# Side-chain swaps in a nanobody against a UPF0033 domain

The starting design was a nanobody (VHH) modelled against a helical surface and neighbouring loop of a UPF0033 domain-containing protein from Pseudomonadota.

Target sequence: MDLEIDVVGLRCPLPVLKLKKRIEPLRPGSTIRLQTSDPTTLKDVPAYCRLAGHQVVSMQSIDPPYEFIIRMAD

Starting nanobody: QLQLVESGGGLVQAGGSMRLSCAASGSISGYYMGWHRQAPGKQRELVAAFHGGSKGADDSVKGRFTISRDNTKNTVYLQMNSLKVEDTAVYYCARDSLSFYDFRYWGQGTQVTVSS

Predicted starting complex, target first:
């Protein structure tokens, strides 16, 4: 992972906003592990990634903390 | 062009409370709205934000600061309780652009100074 982001305990929209801010300096194709606890992130993180051209490589959505493995657009 | 004007800042003693207001010249409904702050010598940081029915605050202010809105007045608020000296900063209101998650419109800021 090029970056690990822990936003457990934060409610939407903060998890996605912090994700966006933290990945701004990374190179294209960088990989991120994101941990969340707000179940709204199960919808919002994939939606943001689609808009930004990032790929959700995997998602653990059974129990919090939820986990997203994300690859940034090239 | 959208204008955002912050007000309500000033001097307050530690442990005190203060409410900031942000008047928008256009609609805030459906947009991401946020409060950011910039302390002297620091980078600007997100404090609290909302979108739709969801709102949250950064861990550094969680439990003490609450963002809210009045869509009919196009106004966003930040209620700040249990203020600490480290909360001293210029506070900025921001709205995203149509590109979502991209705060494009910013106010001029309001100074909050917390004295010990």
């Amino acid at each position: 992972m090029d970056l690990e982001i822990d936003v457990v305990g934060l409610r939407c929209p903060l998890p996605v906003l912090k994700l966006k801010k933290r990945i701004e300096p990374l190179r294209p194709g960088s990989t991120i592990r994101l941990q969340t606890s707000d179940p709204t992130t199960l919808k919002d993180v994939p939606a943001y990634c689609r808009l930004a051209g990032h790929q959700v490589v995997s998602m653990q959505s059974i129990d919090p903390p939820y986990e997203f493995i994300i690859r940034m657009a090239d | 062009q959208l204008q955002l004007v912050e007000s309500g800042g000033g001097l307050v003693q530690a442990g005190g409370s203060m409410r900031l207001s942000c008047a928008a010249s256009g609609s805030i409904s459906g947009y991401y709205m946020g409060w950011h702050r910039q302390a002297p010598g620091k980078q600007r940081e997100l404090v609290a934000a909302f979108h739709g029915g969801s709102k949250g605050a950064d861990d550094s202010v969680k439990g003490r600061f609450t963002i809210s809105r009045d869509n009919t007045k196009n106004t966003v608020y930040l209620q700040m309780n249990s203020l600490k000296v480290e909360d001293t900063a210029v506070y900025y209101c921001a709205r995203d652009s149509l590109s979502f998650y991209d705060f494009r419109y910013w106010g001029q800021g309001t100074q909050v100074t917390v004295s010990s």

Numbering runs sequentially along each chain and follows no antibody scheme. The structures and effects on binding are a prediction model's presumably sensible estimates, and none was measured.

The binder's Tyr32 (CDR1) and His51 (CDR2) rested on target Pro13. Also in CDR2, Ser54 touched target Cys12, Lys55 shared a backbone hydrogen bond with that cysteine, and Asp58 formed a salt bridge with target Lys18. From the framework, Leu46 covered target Leu14 and Leu17, and Lys62 hydrogen-bonded to the backbone of target Gly9. In CDR3, Phe100, Tyr101 and Phe103 lay across target Val16, Leu17, Tyr48 and Leu51.

## Design 1: Tyr32Asn/Ser54Asn

Asparagine replaced both Tyr32, which lay on target Pro13, and Ser54, beside target Cys12. Computed binding went down, and the starting design was kept. The variant could not be placed reliably. Losing an aromatic ring against proline may have mattered, but the swaps were not tested separately.

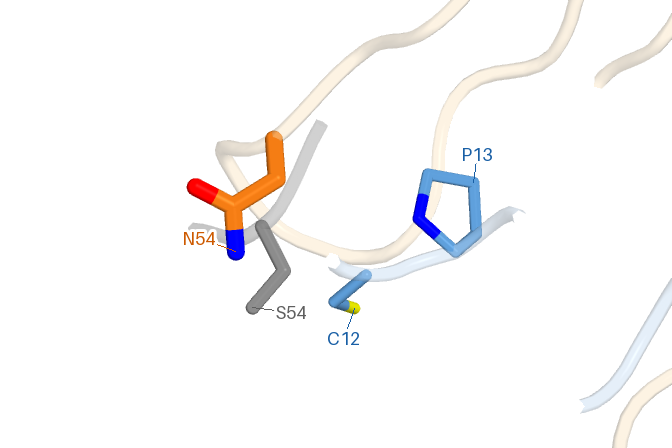
Ser54Asn beside target Cys12 and Pro13, with the old side chain gray, the new one orange and target residues blue. These views use one predicted model apiece and draw its polar contacts as dashes; the text counts only contacts that most of the models share.

## Design 2: Ser54Asp/Tyr101Met/Phe103Leu

These swaps changed Ser54, on target Cys12; Tyr101, on target Val16, Leu17 and Tyr48; and Phe103, also on target Leu17. The combination was expected to hurt and was dropped. No dependable pose emerged to show whether the added charge or the missing rings were responsible.

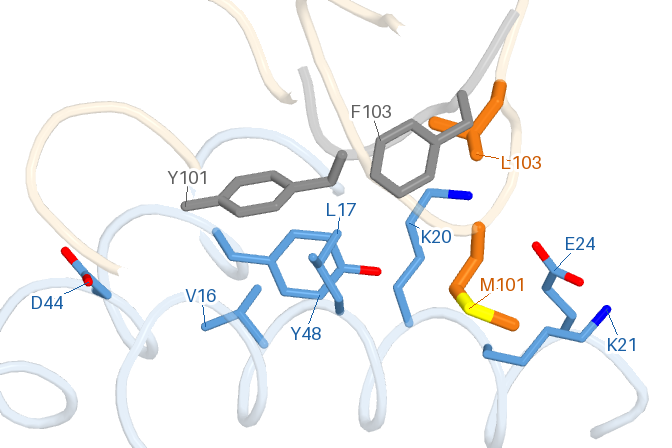
Tyr101Met/Phe103Leu laid onto the earlier pose, near target Val16, Leu17 and Tyr48.

## Design 3: Ala49Tyr

Ala49 in CDR2, which grazed target Pro13, Leu14 and Leu17, became tyrosine. The result was a predicted loss, so alanine stayed. The binding geometry was uncertain, but a phenol ring may need more room than this site offers.

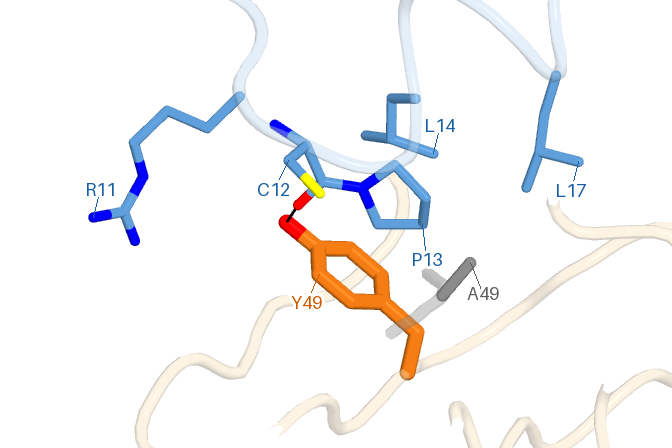
Ala49Tyr among target Pro13, Leu14 and Leu17.

## Design 4: Ala57Gly/Asp58Ile

In CDR2, Ala57 had brushed target Leu10 and Leu14, while Asp58 had paired with target Lys18. Swapping them for glycine and isoleucine was computed to be unfavorable, and neither change was kept. Although the pose was unresolved, isoleucine cannot form a salt bridge, and glycine may have loosened the backbone.

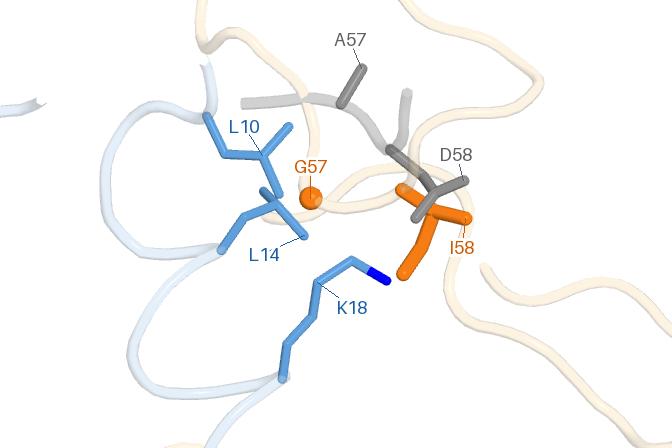
Ala57Gly/Asp58Ile laid onto the earlier pose, with target Leu10, Leu14 and Lys18.

## Design 5: His51Met/Lys55Tyr/Phe100Lys

Before these swaps, His51 touched target Pro13, Lys55 bonded to the backbone of target Cys12, and Phe100 leaned on target Leu51. The modelled interface improved, making this the best design so far.

Met51 and Tyr55 kept their predecessors' contacts, while Lys100 settled against target Ala52. Elsewhere, Tyr101 left target Val16, Leu17 and Tyr48, but Leu98 reached target Val16, Tyr32 reached target Leu17, and Asp96 formed a salt bridge with target Lys20. A rearranged CDR3 may explain the gain, though no single swap can be credited.

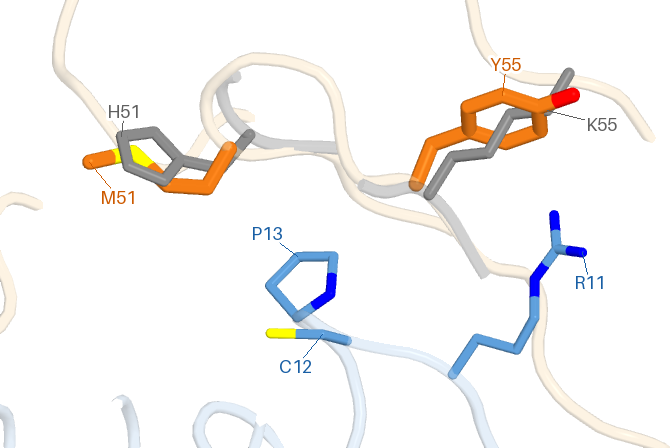
Lys55Tyr and His51Met beside target Arg11, Cys12 and Pro13.

## Design 6: Arg104Glu

Arg104 in CDR3 held a positive charge near target Lys20, and glutamate reversed it. Computed binding went up sharply, and this became the best design so far. Glu104 formed a salt bridge with that lysine. Turning repulsion into attraction apparently outweighed both the nearby negative charge of target Glu24 and the loss of Tyr55's backbone bond to target Cys12.

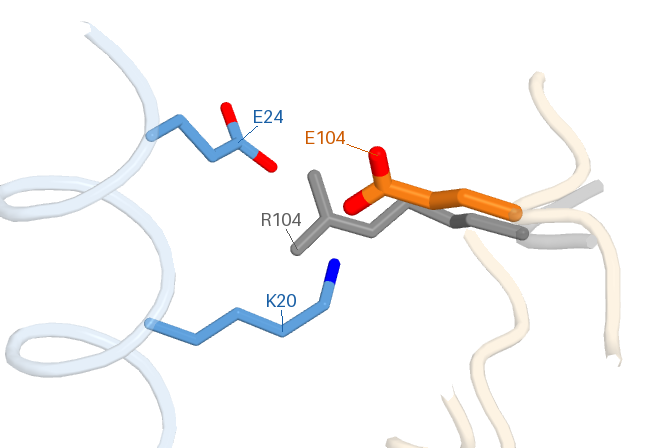
Arg104Glu with target Lys20 and Glu24.

## Design 7: Ser54Ile

Isoleucine replaced the small, polar Ser54 against target Cys12. A large predicted loss followed, and serine was retained. The model found no convincing placement, perhaps because a branched side chain fits poorly so close to the target loop.

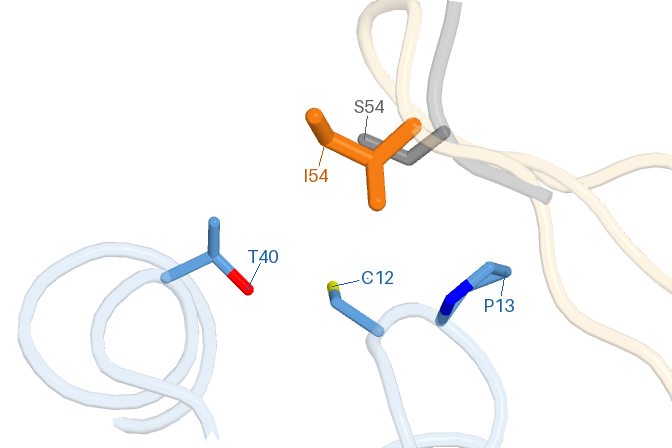
Ser54Ile near target Cys12, Pro13 and Thr40.

## Design 8: Ala57Phe

Ala57, in light contact with target Leu10 and Leu14, was enlarged to phenylalanine. The swap was computed to be strongly unfavorable and was discarded. The ring only skimmed the same two leucines, so the contacts do not explain the result.

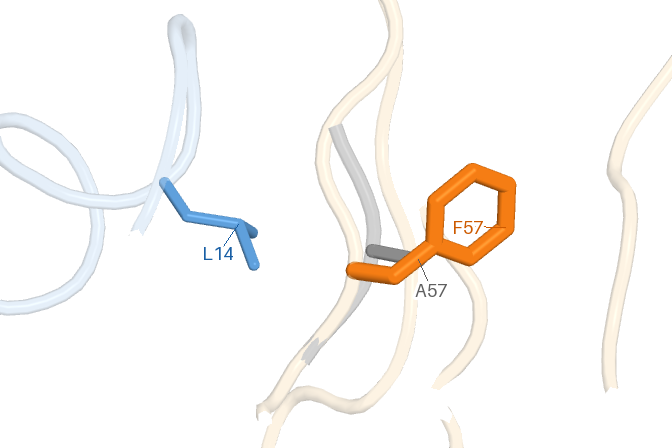
Ala57Phe next to target Leu14.

## Design 9: Asp96Leu

Asp96 in CDR3, which lay against target Lys20 and paired with its charge, became leucine. The modelled interface deteriorated greatly, so aspartate stayed.

The nanobody shifted, bringing Leu96 and Tyr101 onto target Pro13, while Tyr32 touched target Cys12 and hydrogen-bonded to target Asp44. Tyr32 and Leu46 lost target Leu17, and Met51 lost target Pro13. The salt bridge had probably helped to orient the whole binder.

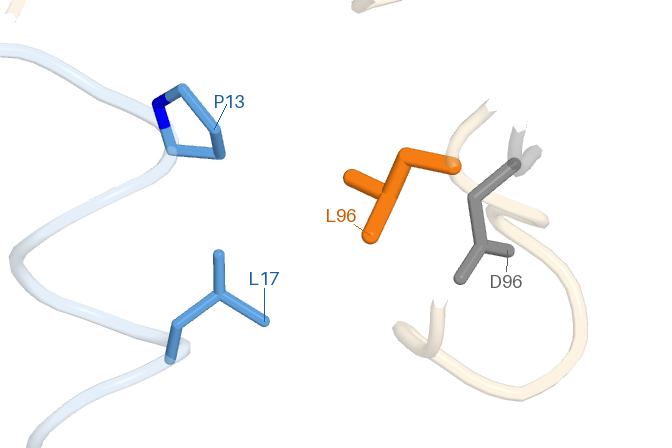
Asp96Leu near target Pro13 and Leu17, with the old binder laid onto the new pose.

## Design 10: Ala49Met

Methionine replaced Ala49 at the edge of target Pro13, Leu14 and Leu17. This was expected to hurt badly and was not carried forward. As with tyrosine, no trustworthy pose resulted, suggesting that even a flexible hydrophobic chain was too large here.

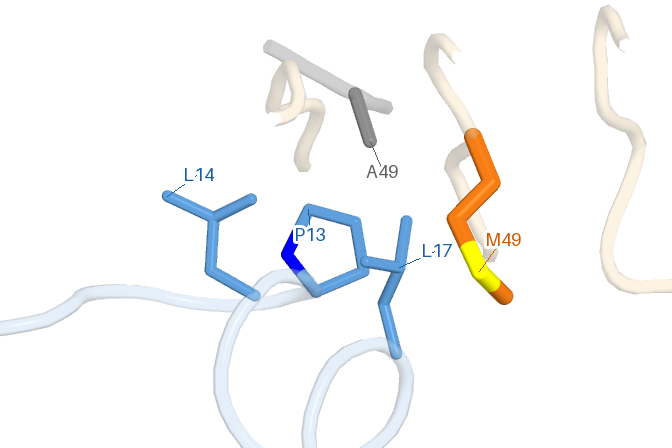
Ala49Met with target Pro13, Leu14 and Leu17.

## Design 11: Ser54Gly

This swap removed the side chain of Ser54, which rested on target Cys12. Computed binding fell steeply, and serine remained. The pose was uncertain, but crowding cannot explain a loss with glycine. Serine may offer a contact and a loop shape that neither larger nor smaller residues reproduce.

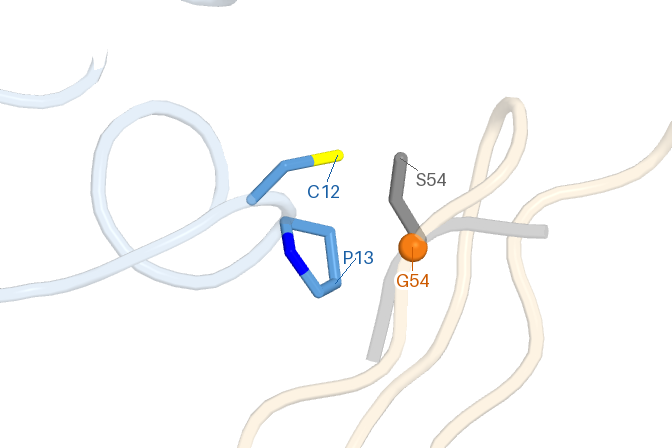
Ser54Gly beside target Cys12 and Pro13.

## Design 12: Tyr55Trp

Tyr55, by now only grazing target Arg11, Cys12 and Pro13, became tryptophan. Predicted binding was essentially unchanged, and tyrosine was kept. The larger ring made the same faint contacts, so its extra surface probably went unused.

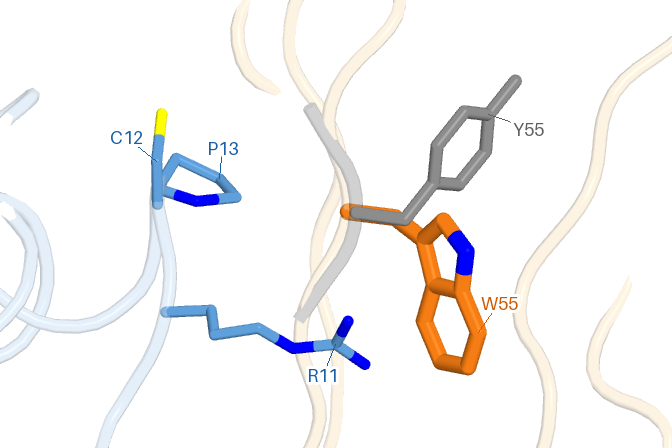
Tyr55Trp alongside target Arg11, Cys12 and Pro13.

## Design 13: Asp58Val

Valine replaced Asp58, the partner of target Lys18. The predicted loss was large, and the swap was rejected. No reliable pose was found, but this single change supports the inference from design 4 that the salt bridge matters.

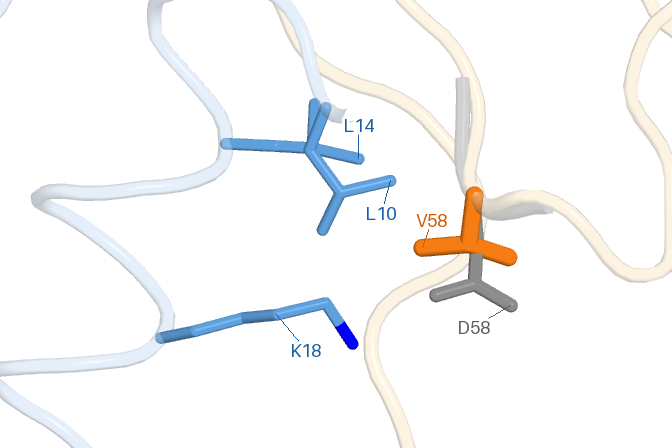
Asp58Val laid onto the earlier pose, near target Leu10, Leu14 and Lys18.

## Design 14: Met51Trp/Ser54Phe/Ser97Glu

Aromatic residues replaced Met51, on target Pro13, and Ser54, on target Cys12. Ser97 in CDR3, which brushed target Leu51, became glutamate. Together they were computed to be highly unfavorable and were set aside. The placement was doubtful. Losing Ser54 is a plausible cause given the earlier designs, though the other swaps may have contributed.

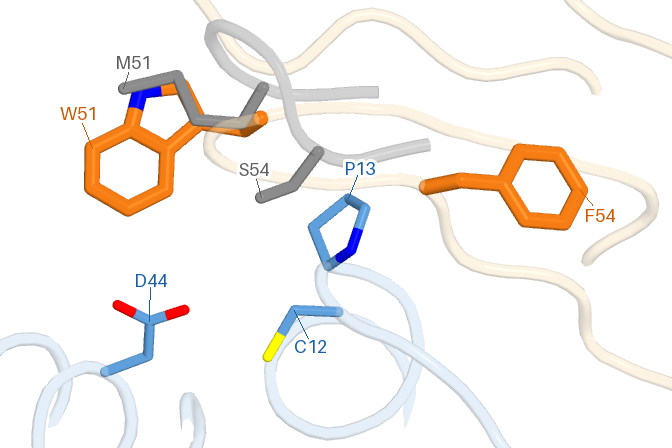
Met51Trp/Ser54Phe laid onto the earlier pose, with target Cys12, Pro13 and Asp44.

## Design 15: Met51His/Ala57Tyr

Met51, on target Pro13, returned to histidine, and Ala57, just reaching target Leu10 and Leu14, became tyrosine. The pair was expected to help and gave the best design so far.

Both positions kept their contacts, and Lys62 regained its hydrogen bond to the backbone of target Gly9. The contrast with Ala57Phe could reflect tyrosine's hydroxyl, the accompanying histidine or both, and the contacts do not settle which.

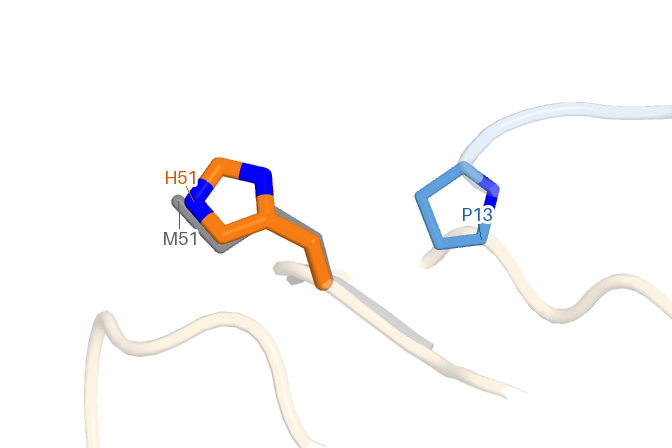
Met51His against target Pro13.

## Design 16: Tyr55Phe

This swap removed the hydroxyl from Tyr55, on the fringe of target Arg11, Cys12 and Pro13. Computed binding held about level, and tyrosine stayed. Phenylalanine touched those residues just as lightly, suggesting that the hydroxyl contributed little.

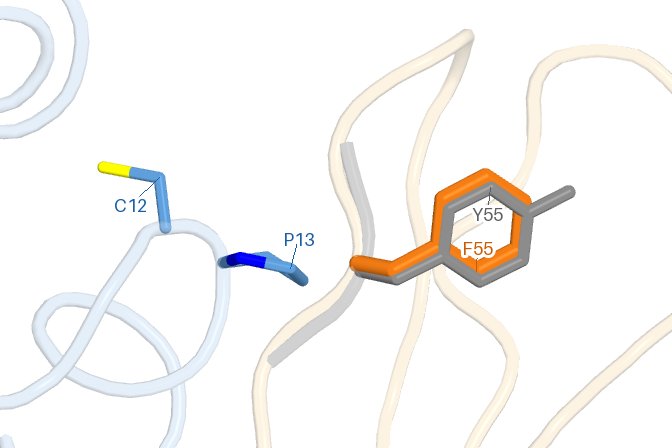
Tyr55Phe near target Cys12 and Pro13.

## Design 17: Lys100Ser

Lys100, which lay against target Ala52 and shared a backbone hydrogen bond with target Leu51, was shortened to serine. The modelled interface deteriorated, so lysine was retained. Serine still bonded to the backbone of target Leu51 but no longer covered target Ala52. Lysine's long hydrocarbon stem probably supplied useful packing.

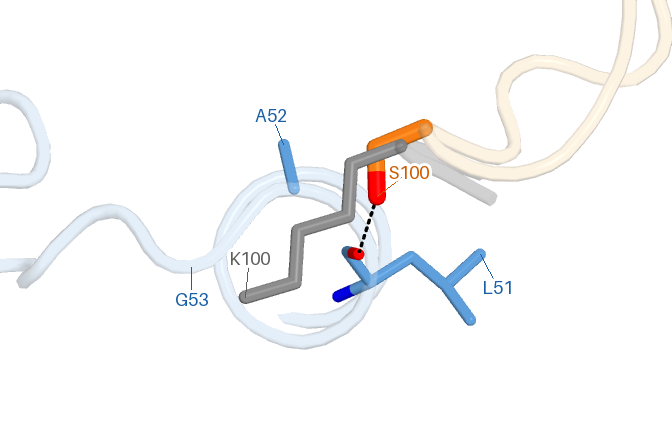
Lys100Ser with target Leu51, Ala52 and Gly53.

## The resulting nanobody

Design 15 was the best overall, differing from the start by Lys55Tyr/Ala57Tyr/Phe100Lys/Arg104Glu. Its computed binding was far better than the start's, and its interface was modelled with confidence.

Final sequence: QLQLVESGGGLVQAGGSMRLSCAASGSISGYYMGWHRQAPGKQRELVAAFHGGSYGYDDSVKGRFTISRDNTKNTVYLQMNSLKVEDTAVYYCARDSLSKYDFEYWGQGTQVTVSS

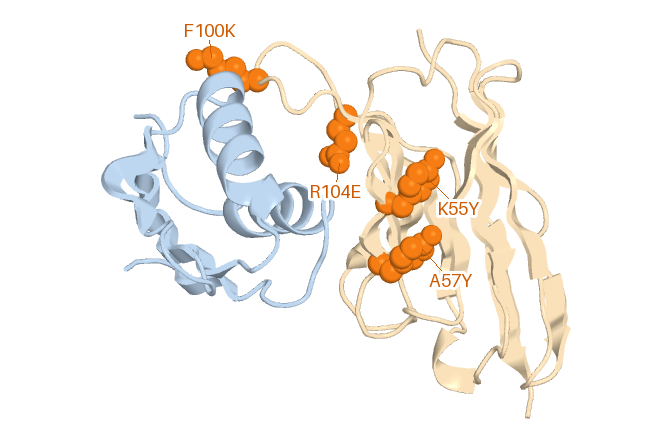
The final complex, with the target pale blue, the binder pale orange and side chains that differ from the start as orange spheres.

## What the target wants from a binder

The predictions favor acidic side chains facing the target's helical lysines. In the final model, Asp58 paired with target Lys18, Asp96 with target Lys20, and Glu104 with target Lys20 and Lys21.

Close packing carried much of the remaining interface. Tyr32, Ala49 and His51 surrounded target Pro13, Ser54 met target Cys12, and Leu46 covered target Leu14 and Leu17. Leu98 lay on target Val16, Lys20 and Tyr48, while the long Lys100 reached target Ala52. Binder position 55 accepted all three aromatic residues about equally, whereas tyrosine at 57 was tested, and favored, only alongside His51.

The predictions argue against giving the binder a positive charge at 104, hydrophobic residues at 58 or 96, bulk at 49, phenylalanine at 57 or a short side chain at 100. At position 54, they favor serine over every alternative tried.